# Editing a minibinder against a Desulfotomaculum oxidoreductase dimerisation domain

The binder covers an exposed β-strand of the target, along with neighbouring helices and loops that carry several lysines and an arginine. The target is a pyridine nucleotide-disulphide oxidoreductase dimerisation domain-containing protein from an unclassified Desulfotomaculum, possibly shown here as a single domain.

Target sequence: MFGKTYAAAGMTERKASKEGFEIVTGRASTVDRHPKTLPDAGAIDLKLIFKTSGVLLGVQVTGGDSMGEMINVLGLAIQKGLTANELNTFQVAAHSLITSSPVNYPINAAALDALIK

Starting minibinder, 65 residues: GEWYEASNARILLPNGIFEADEVKFYDDEDNPAYIYVYDKNEGQWYLYDLDDEEFYPVDESEVFP

Here is the predicted structure of the unmutated complex.
Amino acid sequence: MFGKTYAAAGMTERKASKEGFEIVTGRASTVDRHPKTLPDAGAIDLKLIFKTSGVLLGVQVTGGDSMGEMINVLGLAIQKGLTANELNTFQVAAHSLITSSPVNYPINAAALDALIK
Amino acid sequence: GEWYEASNARILLPNGIFEADEVKFYDDEDNPAYIYVYDKNEGQWYLYDLDDEEFYPVDESEVFP
């Protein structure tokens, strides 16, 4: 049976606040595949939690089967201390140019959402 | 906020990966820090606290009021 998947890495907002961080969040919802070429494209709801300095602290995502790849990428981003600016400009498409545009990629979009707040 | 159900969960931890077969959670914009998970082998629901990484047994009536 195929269904929605919940995935998470790093801190929640509650944990980050308890640790004394000032935070900002960014959210994006989109399909997890190119929507016009894949009949089973699932919606993704992605939440990124940043320090106000821009450093990524945590991730929560729901969606279809592709969440494992996204959470692995974002887990590495947390480990390396990437920032919202780096995630907004991160060109995953430079490594996979045939899959999606940067405007529609949920990681870039969620980072941008956090930056404009 | 809204309640969501998912058929599985995957949480990356410093020392491993936590996975669950049935999940229900509340998407509170400020802090979705708790999820309900079902252990099929025990027939038991737990509240899993993402911050503490702890399971607290709960009655099904708490999960589905």

At the start, binder S7, N8, R10 and L12 form backbone hydrogen bonds with target K4, Y6 and A8, pairing strand against strand. Binder D49 and D51 form salt bridges with target R14. Below, residues belong to the binder unless marked as the target's. All structures and binding changes are computed predictions, not experimental observations.

## Trial 1: Y34K/D49E/D51Q

The Y34K/D49E/D51Q variant underperforms the starting design in predicted binding. D49 and D51 both pair with target R14, and D51 also hydrogen-bonds to target T12, while Y34 has no lasting contact. Lengthening one acid and neutralising the other may disturb this arrangement, but the variant cannot be placed reliably, so its contacts are unknown.

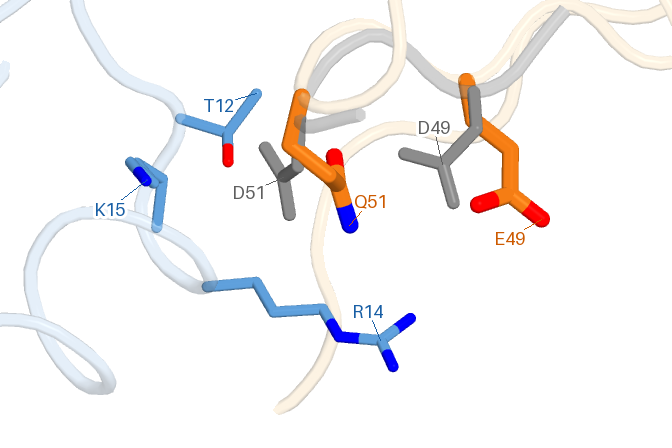
D51Q and D49E near target T12, R14 and K15, with old side chains gray, new ones orange and target residues blue. Dashes in these pictures mark polar contacts in a single prediction; the discussion ignores those that don't recur across predictions.

## Trial 2: R10M/I11M

Here's what R10M/I11M does to this binder: it lowers predicted affinity. Both positions lie in the pairing strand, where the R10 backbone bonds to target Y6 and A8, and I11 rests against target A8. No dependable complex emerges. One possible cost is the loss of isoleucine's β-branching, which favors a strand conformation.

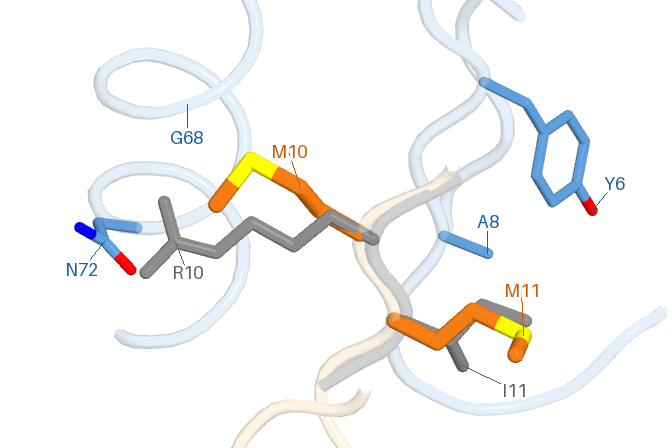
R10M and I11M beside target Y6, A8, G68 and N72.

## Trial 3: A6M/P32S

With A6M/P32S, the binder likely ranks alongside the best design so far in predicted binding. In the first strand, M6 keeps alanine's contact with target K4 and trades target T5 for T62. S32 grazes target Y6, where proline has no regular partner, and A33 loses target R14. The changes may offset each other, and neither edit is kept.

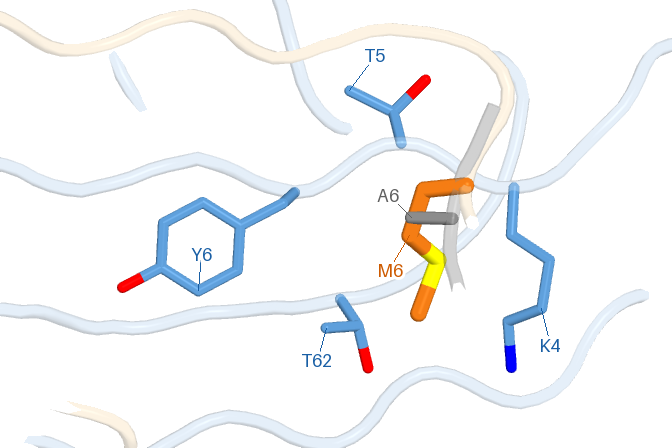
A6M among target K4, T5, Y6 and T62.

## Trial 4: R10E/D27E

The R10E/D27E variant's modelled binding falls short of the best design so far. R10E reverses a charge on the pairing strand. In the third strand, D27 sits near the like-charged target D45, and glutamate retains that charge. The variant's placement is too uncertain to show which edit matters.

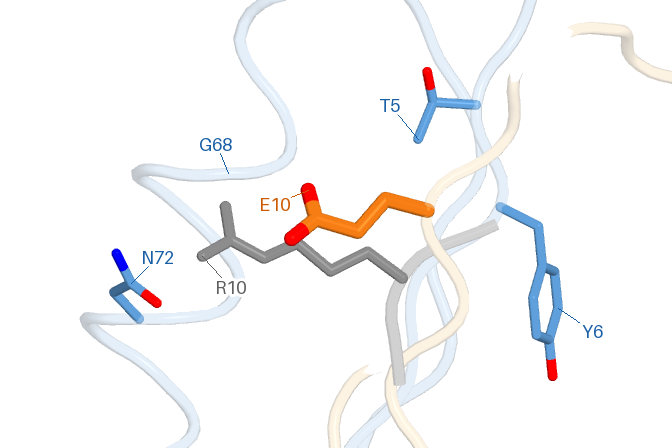
R10E near target T5, Y6, G68 and N72, with the variant laid onto the earlier design's pose.

## Trial 5: R10F/P32N

R10F/P32N lowers this binder's computed affinity. An aromatic ring replaces arginine on the pairing strand, and the fourth strand loses a rigid proline that makes no persistent target contact. Phenylalanine could in principle keep arginine's backbone bonds, but without a credible bound structure the loss stays unexplained.

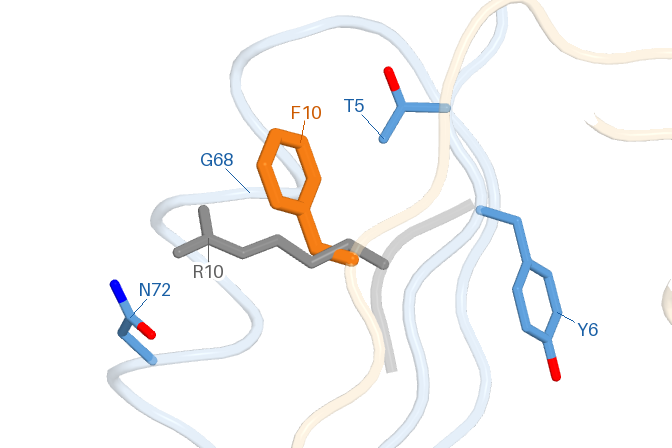
R10F beside target T5, Y6, G68 and N72.

## Trial 6: A9I/R10I

With A9I/R10I, the binder is expected to rank below the best design so far. A9 lies against target Y6, next to the backbone bonds of R10. Isoleucine may be too bulky for the space alanine occupies, although the variant has no settled position in which to check this.

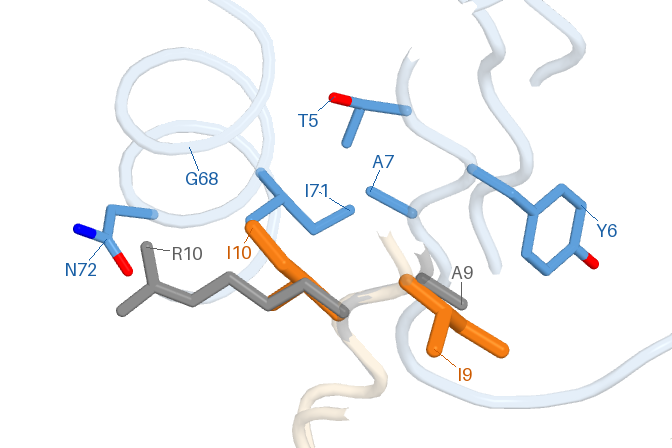
R10I and A9I near target T5, Y6, A7, G68 and I71.

## Trial 7: L12Y/F25V

The L12Y/F25V variant trails the best design so far in predicted binding. L12 nestles against target A9 and I71, while F25, in the third strand, covers target Y6 and T62. The new contacts are unresolved. Tyrosine may crowd the first patch, or valine may underfill the second.

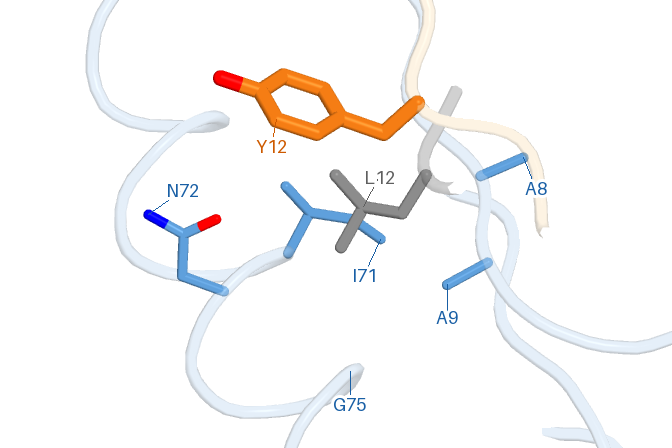
L12Y near target A8, A9, I71, N72 and G75, with the variant laid onto the earlier design's pose.

## Trial 8: A9H/D51N

The effect of A9H/D51N is a drop in modelled affinity. Histidine puts a polar ring where alanine meets target Y6, and asparagine removes the loop charge that pairs with target R14. Either could hurt, but no trustworthy complex is available to tell. The starting design remains the best design so far.

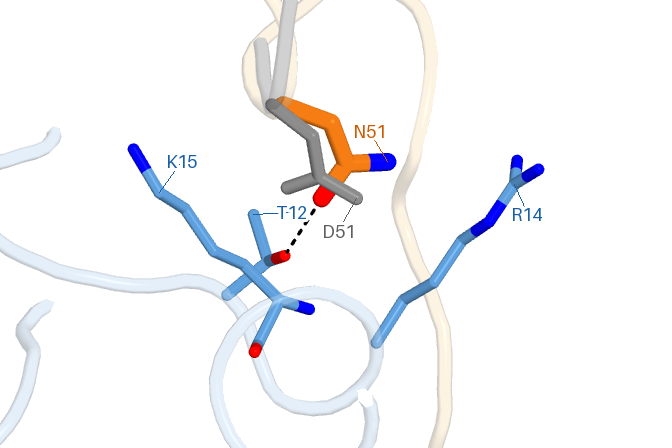
D51N beside target T12, R14 and K15.

## Trial 9: E5T/F25Y

With E5T/F25Y, the binder is predicted to rank above the best design so far. Y25 preserves phenylalanine's packing against target Y6 and T62 and adds a hydrogen bond to target K4. Position 5 only brushes target K4, before and after. Adding a hydroxyl to a ring that already fits is a plausible reason, though the edits are not separated. Both carry forward.

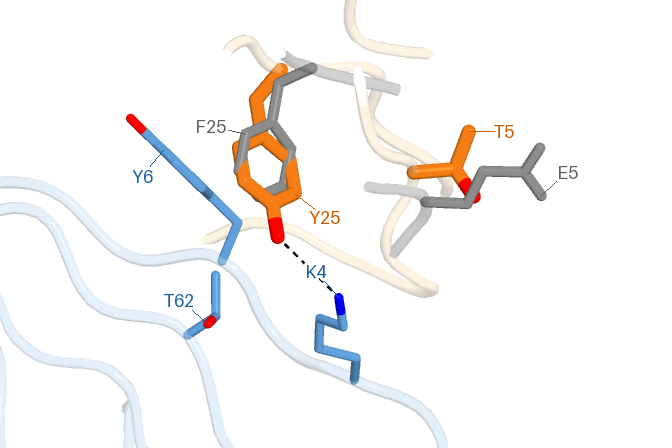
F25Y and E5T beside target K4, Y6 and T62.

## Trial 10: R10Y/D27M/N31D

The R10Y/D27M/N31D variant far outperforms the best design so far in predicted binding. Y10 keeps the strand pairing and lies against target T5 and G68, where arginine meets target G68 and I71. M27 gives up a salt bridge with target R27 but removes an acid from beside target D45.

In the fourth strand, N31 only skims the target. D31 forms salt bridges with target R14 and K47 and hydrogen-bonds to the backbone of target E13 and R14. A carboxylate suits the exposed amides at the start of a helix, which may outweigh the nearby charge of target E13. Elsewhere, D30 pairs with target R27, while D51 loses its bond to target T12. All three edits carry forward, and none can be credited alone.

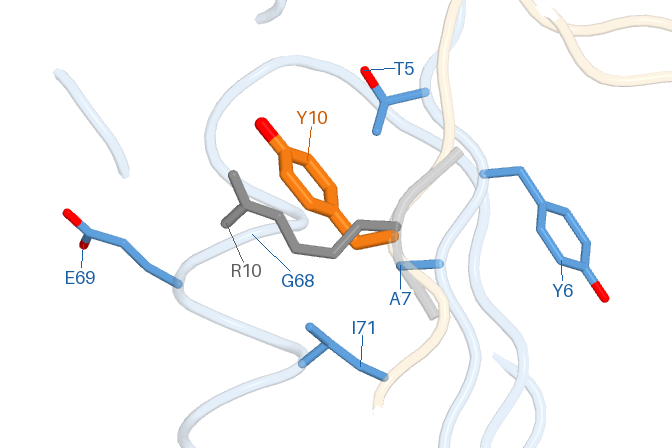
R10Y among target T5, Y6, A7, G68, E69 and I71.

## Trial 11: I17L/D51Q

Here's what I17L/D51Q does: it raises predicted affinity. Neither residue at position 17 engages the target consistently. Q51 keeps a backbone hydrogen bond to target K15 and settles against that residue, giving up aspartate's salt bridge with target K18. E53 now pairs with target K15, and Y4 and D30 reach target H34, so the gain may reflect a broader adjustment.

Both edits carry forward. D51Q also appears in the losing variant of trial 1, which suggests that its companion edits or the surrounding design matter.

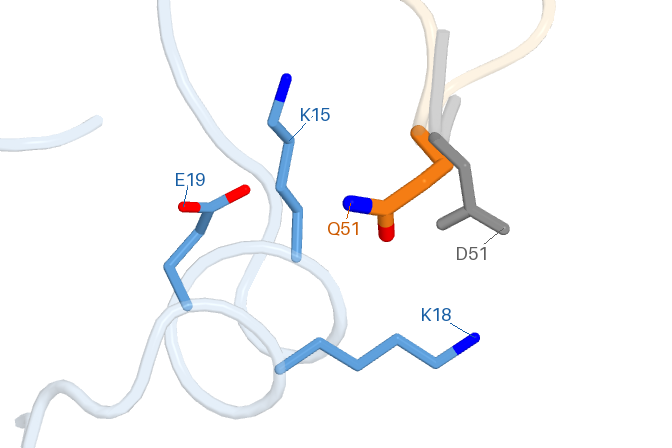
D51Q beside target K15, K18 and E19.

## Trial 12: W3D/I35M

With W3D/I35M, the binder likely ranks far below the best design so far in computed binding. W3 has a backbone hydrogen bond to target K36 that D3 lacks, and Y4 and D30 both let go of target H34. M35 meets target Y6 as isoleucine does. This points toward a loosened first strand, without clearing I35M.

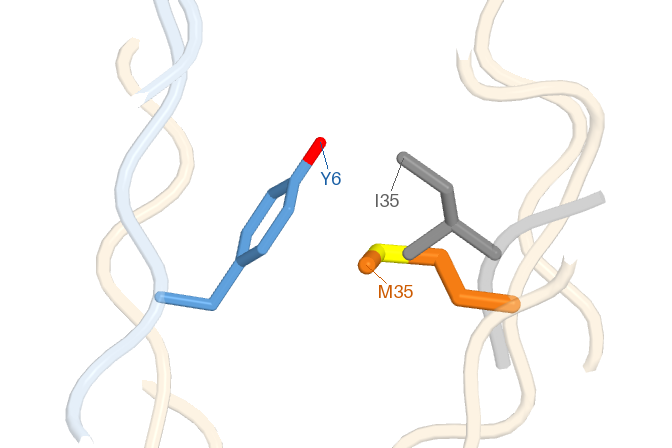
I35M beside target Y6.

## Trial 13: Y10W/I11V

The Y10W/I11V variant's predicted binding falls far behind the best design so far. W10 retains tyrosine's contacts and adds target M67. The shorter V11 loses isoleucine's packing with target Y6 and only grazes target A8. Y4 leaves target H34 and D28 leaves target R14, so the altered side-chain sizes may shift how the whole binder sits.

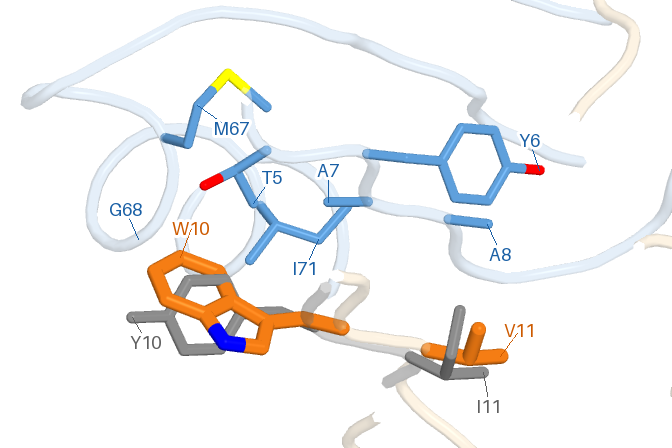
Y10W and I11V near target T5, Y6, A8, M67 and G68.

## Trial 14: W3Q/N8F

W3Q/N8F sharply lowers this binder's modelled affinity. N8 pairs with the backbone of target Y6 and also hydrogen-bonds to target T5, which a phenylalanine side chain cannot do. W3, the partner of target K36, is again replaced. Either change could be costly, but the variant finds no reliable binding position.

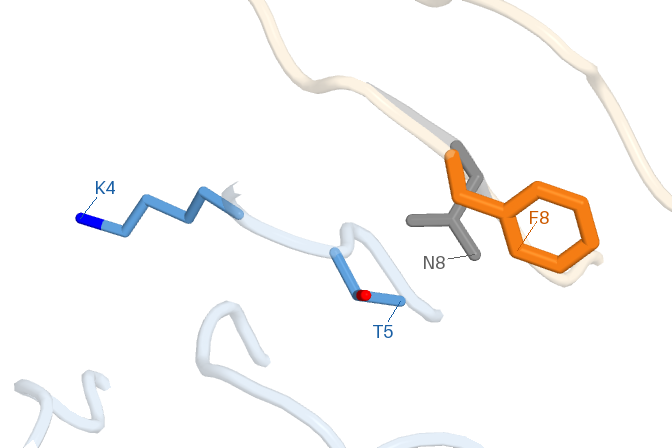
N8F beside target K4 and T5.

## Trial 15: N8K/G43D/Q51D

With N8K/G43D/Q51D, the binder is expected to rank far below the best design so far. K8 maintains backbone pairing but loses the hydrogen bond to target T5. Position 43 has no stable contact either way, and D51 regains the salt bridge with target K18. Y4 loses target H34 and D28 loses target R14. Both replacements of N8 are consistent with a useful role for its amide, though neither isolates it.

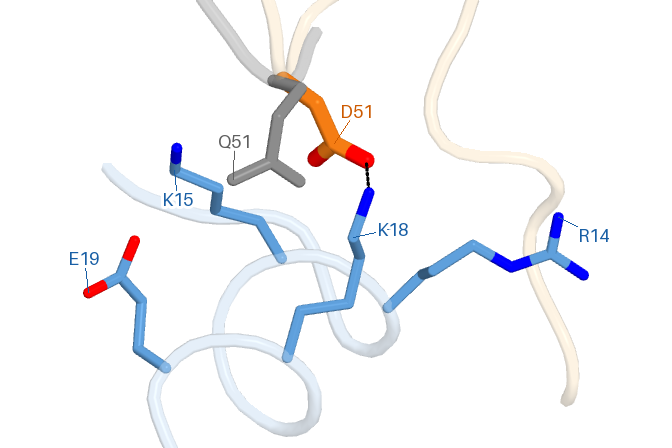
Q51D near target R14, K15, K18 and E19.

## Trial 16: S7A/Y10F/Q51D

The S7A/Y10F/Q51D variant greatly underperforms the best design so far in computed binding. A7 keeps its backbone bond to target K4 but loses serine's contact with target G3. D51 moves from target K15 to target T12 and R14, while Y4, T5 and D28 lose contacts. F10 has the same partners as tyrosine, so the contacts do not explain any role for the hydroxyl.

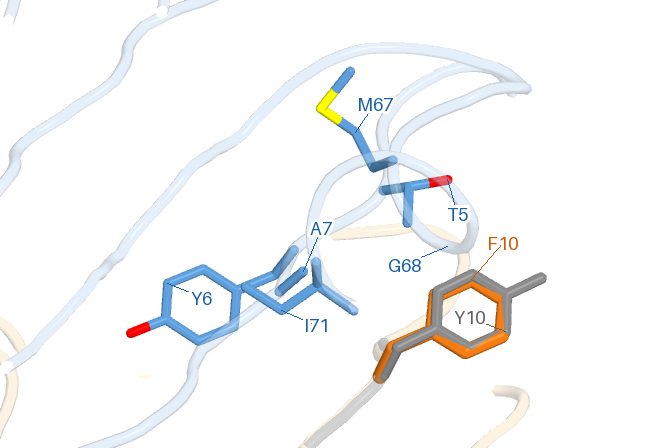
Y10F among target T5, Y6, A7, M67, G68 and I71.

## Trial 17: D28H/A33S

The effect of D28H/A33S is a large fall in predicted affinity. In the third strand, the backbone hydrogen bond at position 28 switches from target R14 to target K47. S33, like alanine, hardly reaches target R14. D30 loses its salt bridge with target R27, and Y4 and T5 lose contacts. Removing an acid may unsettle this segment against the basic surface.

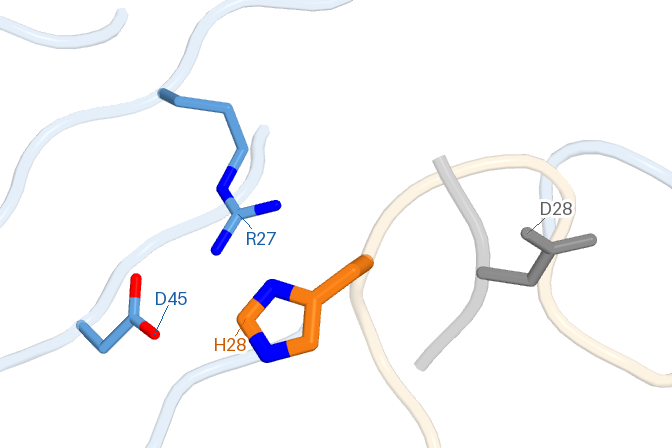
D28H near target R27 and D45, with the old binder laid onto the new pose.

## Trial 18: A9K/L50A

With A9K/L50A, the binder is predicted to rank far below the best design so far. Lysine brings length and charge to alanine's spot against target Y6, and L50A trims the loop side chain resting on target T12. The bound arrangement is uncertain. Crowding at position 9 would fit the isoleucine and histidine results too, although each comes with a second edit.

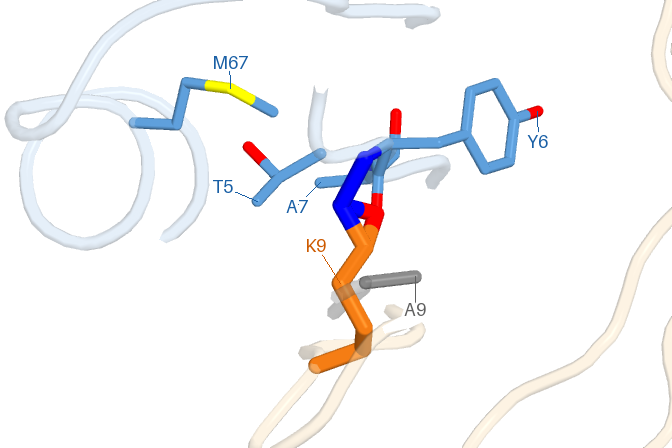
A9K beside target T5, Y6, A7 and M67.

## Trial 19: T5E/D31N

The T5E/D31N variant's modelled binding is far weaker than that of the best design so far. Both edits restore starting residues. E5 loses threonine's backbone bond to target K4. N31 holds only a hydrogen bond to target K47, without aspartate's salt bridges or its bonds to the target helix backbone. This supports a role for the charge at position 31, though T5E may share the cost.

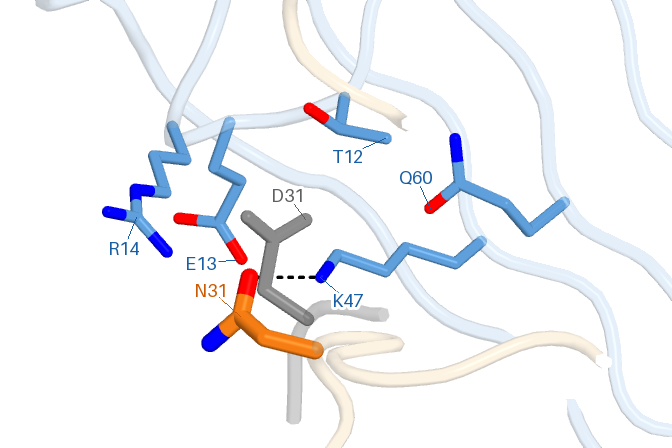
D31N among target T12, E13, R14, K47 and Q60.

## The final design

The best design overall comes from trial 11 and carries E5T/R10Y/I17L/F25Y/D27M/N31D/D51Q. Its predicted binding is far better than the starting design's, and its interface is modelled with confidence.

Final sequence: GEWYTASNAYILLPNGLFEADEVKYYMDEDDPAYIYVYDKNEGQWYLYDLQDEEFYPVDESEVFP

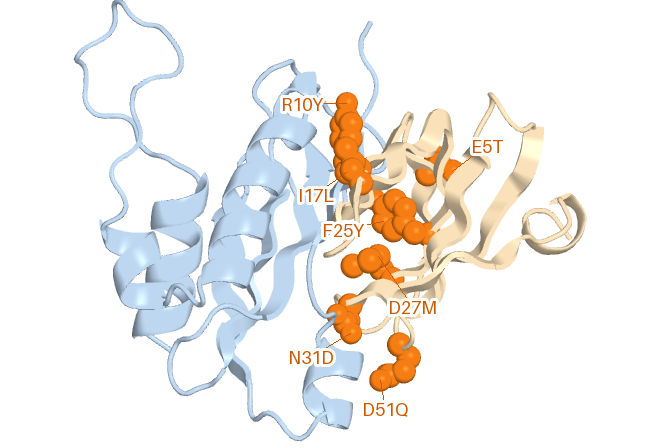
The whole final complex, with the target pale blue, the binder pale orange and side chains that differ from the start as orange spheres.

## What this target wants from a binder

The predictions favor backbone pairing between binder positions 7 to 12 and target K4, Y6 and A8. Along this stretch they favor serine at 7, a hydrogen-bonding amide at 8, a small residue at 9, tyrosine at 10 and branched hydrophobic side chains at 11 and 12. A9, I11, Y25 and I35 gather around target Y6, with Y25 also bonding to target K4.

They also favor an acidic segment of D28, D30 and D31 facing target R14, R27 and K47. At the edges, W3 and Y4 hold the target loop containing H34 and K36, while hydrophobic L50, neutral Q51 and acidic E53 meet target T12 and K15.

The predictions argue against enlarging position 9, replacing W3 or N8, exchanging Y10 for another aromatic, or removing the acids at 28 and 31. Because every trial combines edits, these preferences for single positions remain inferences.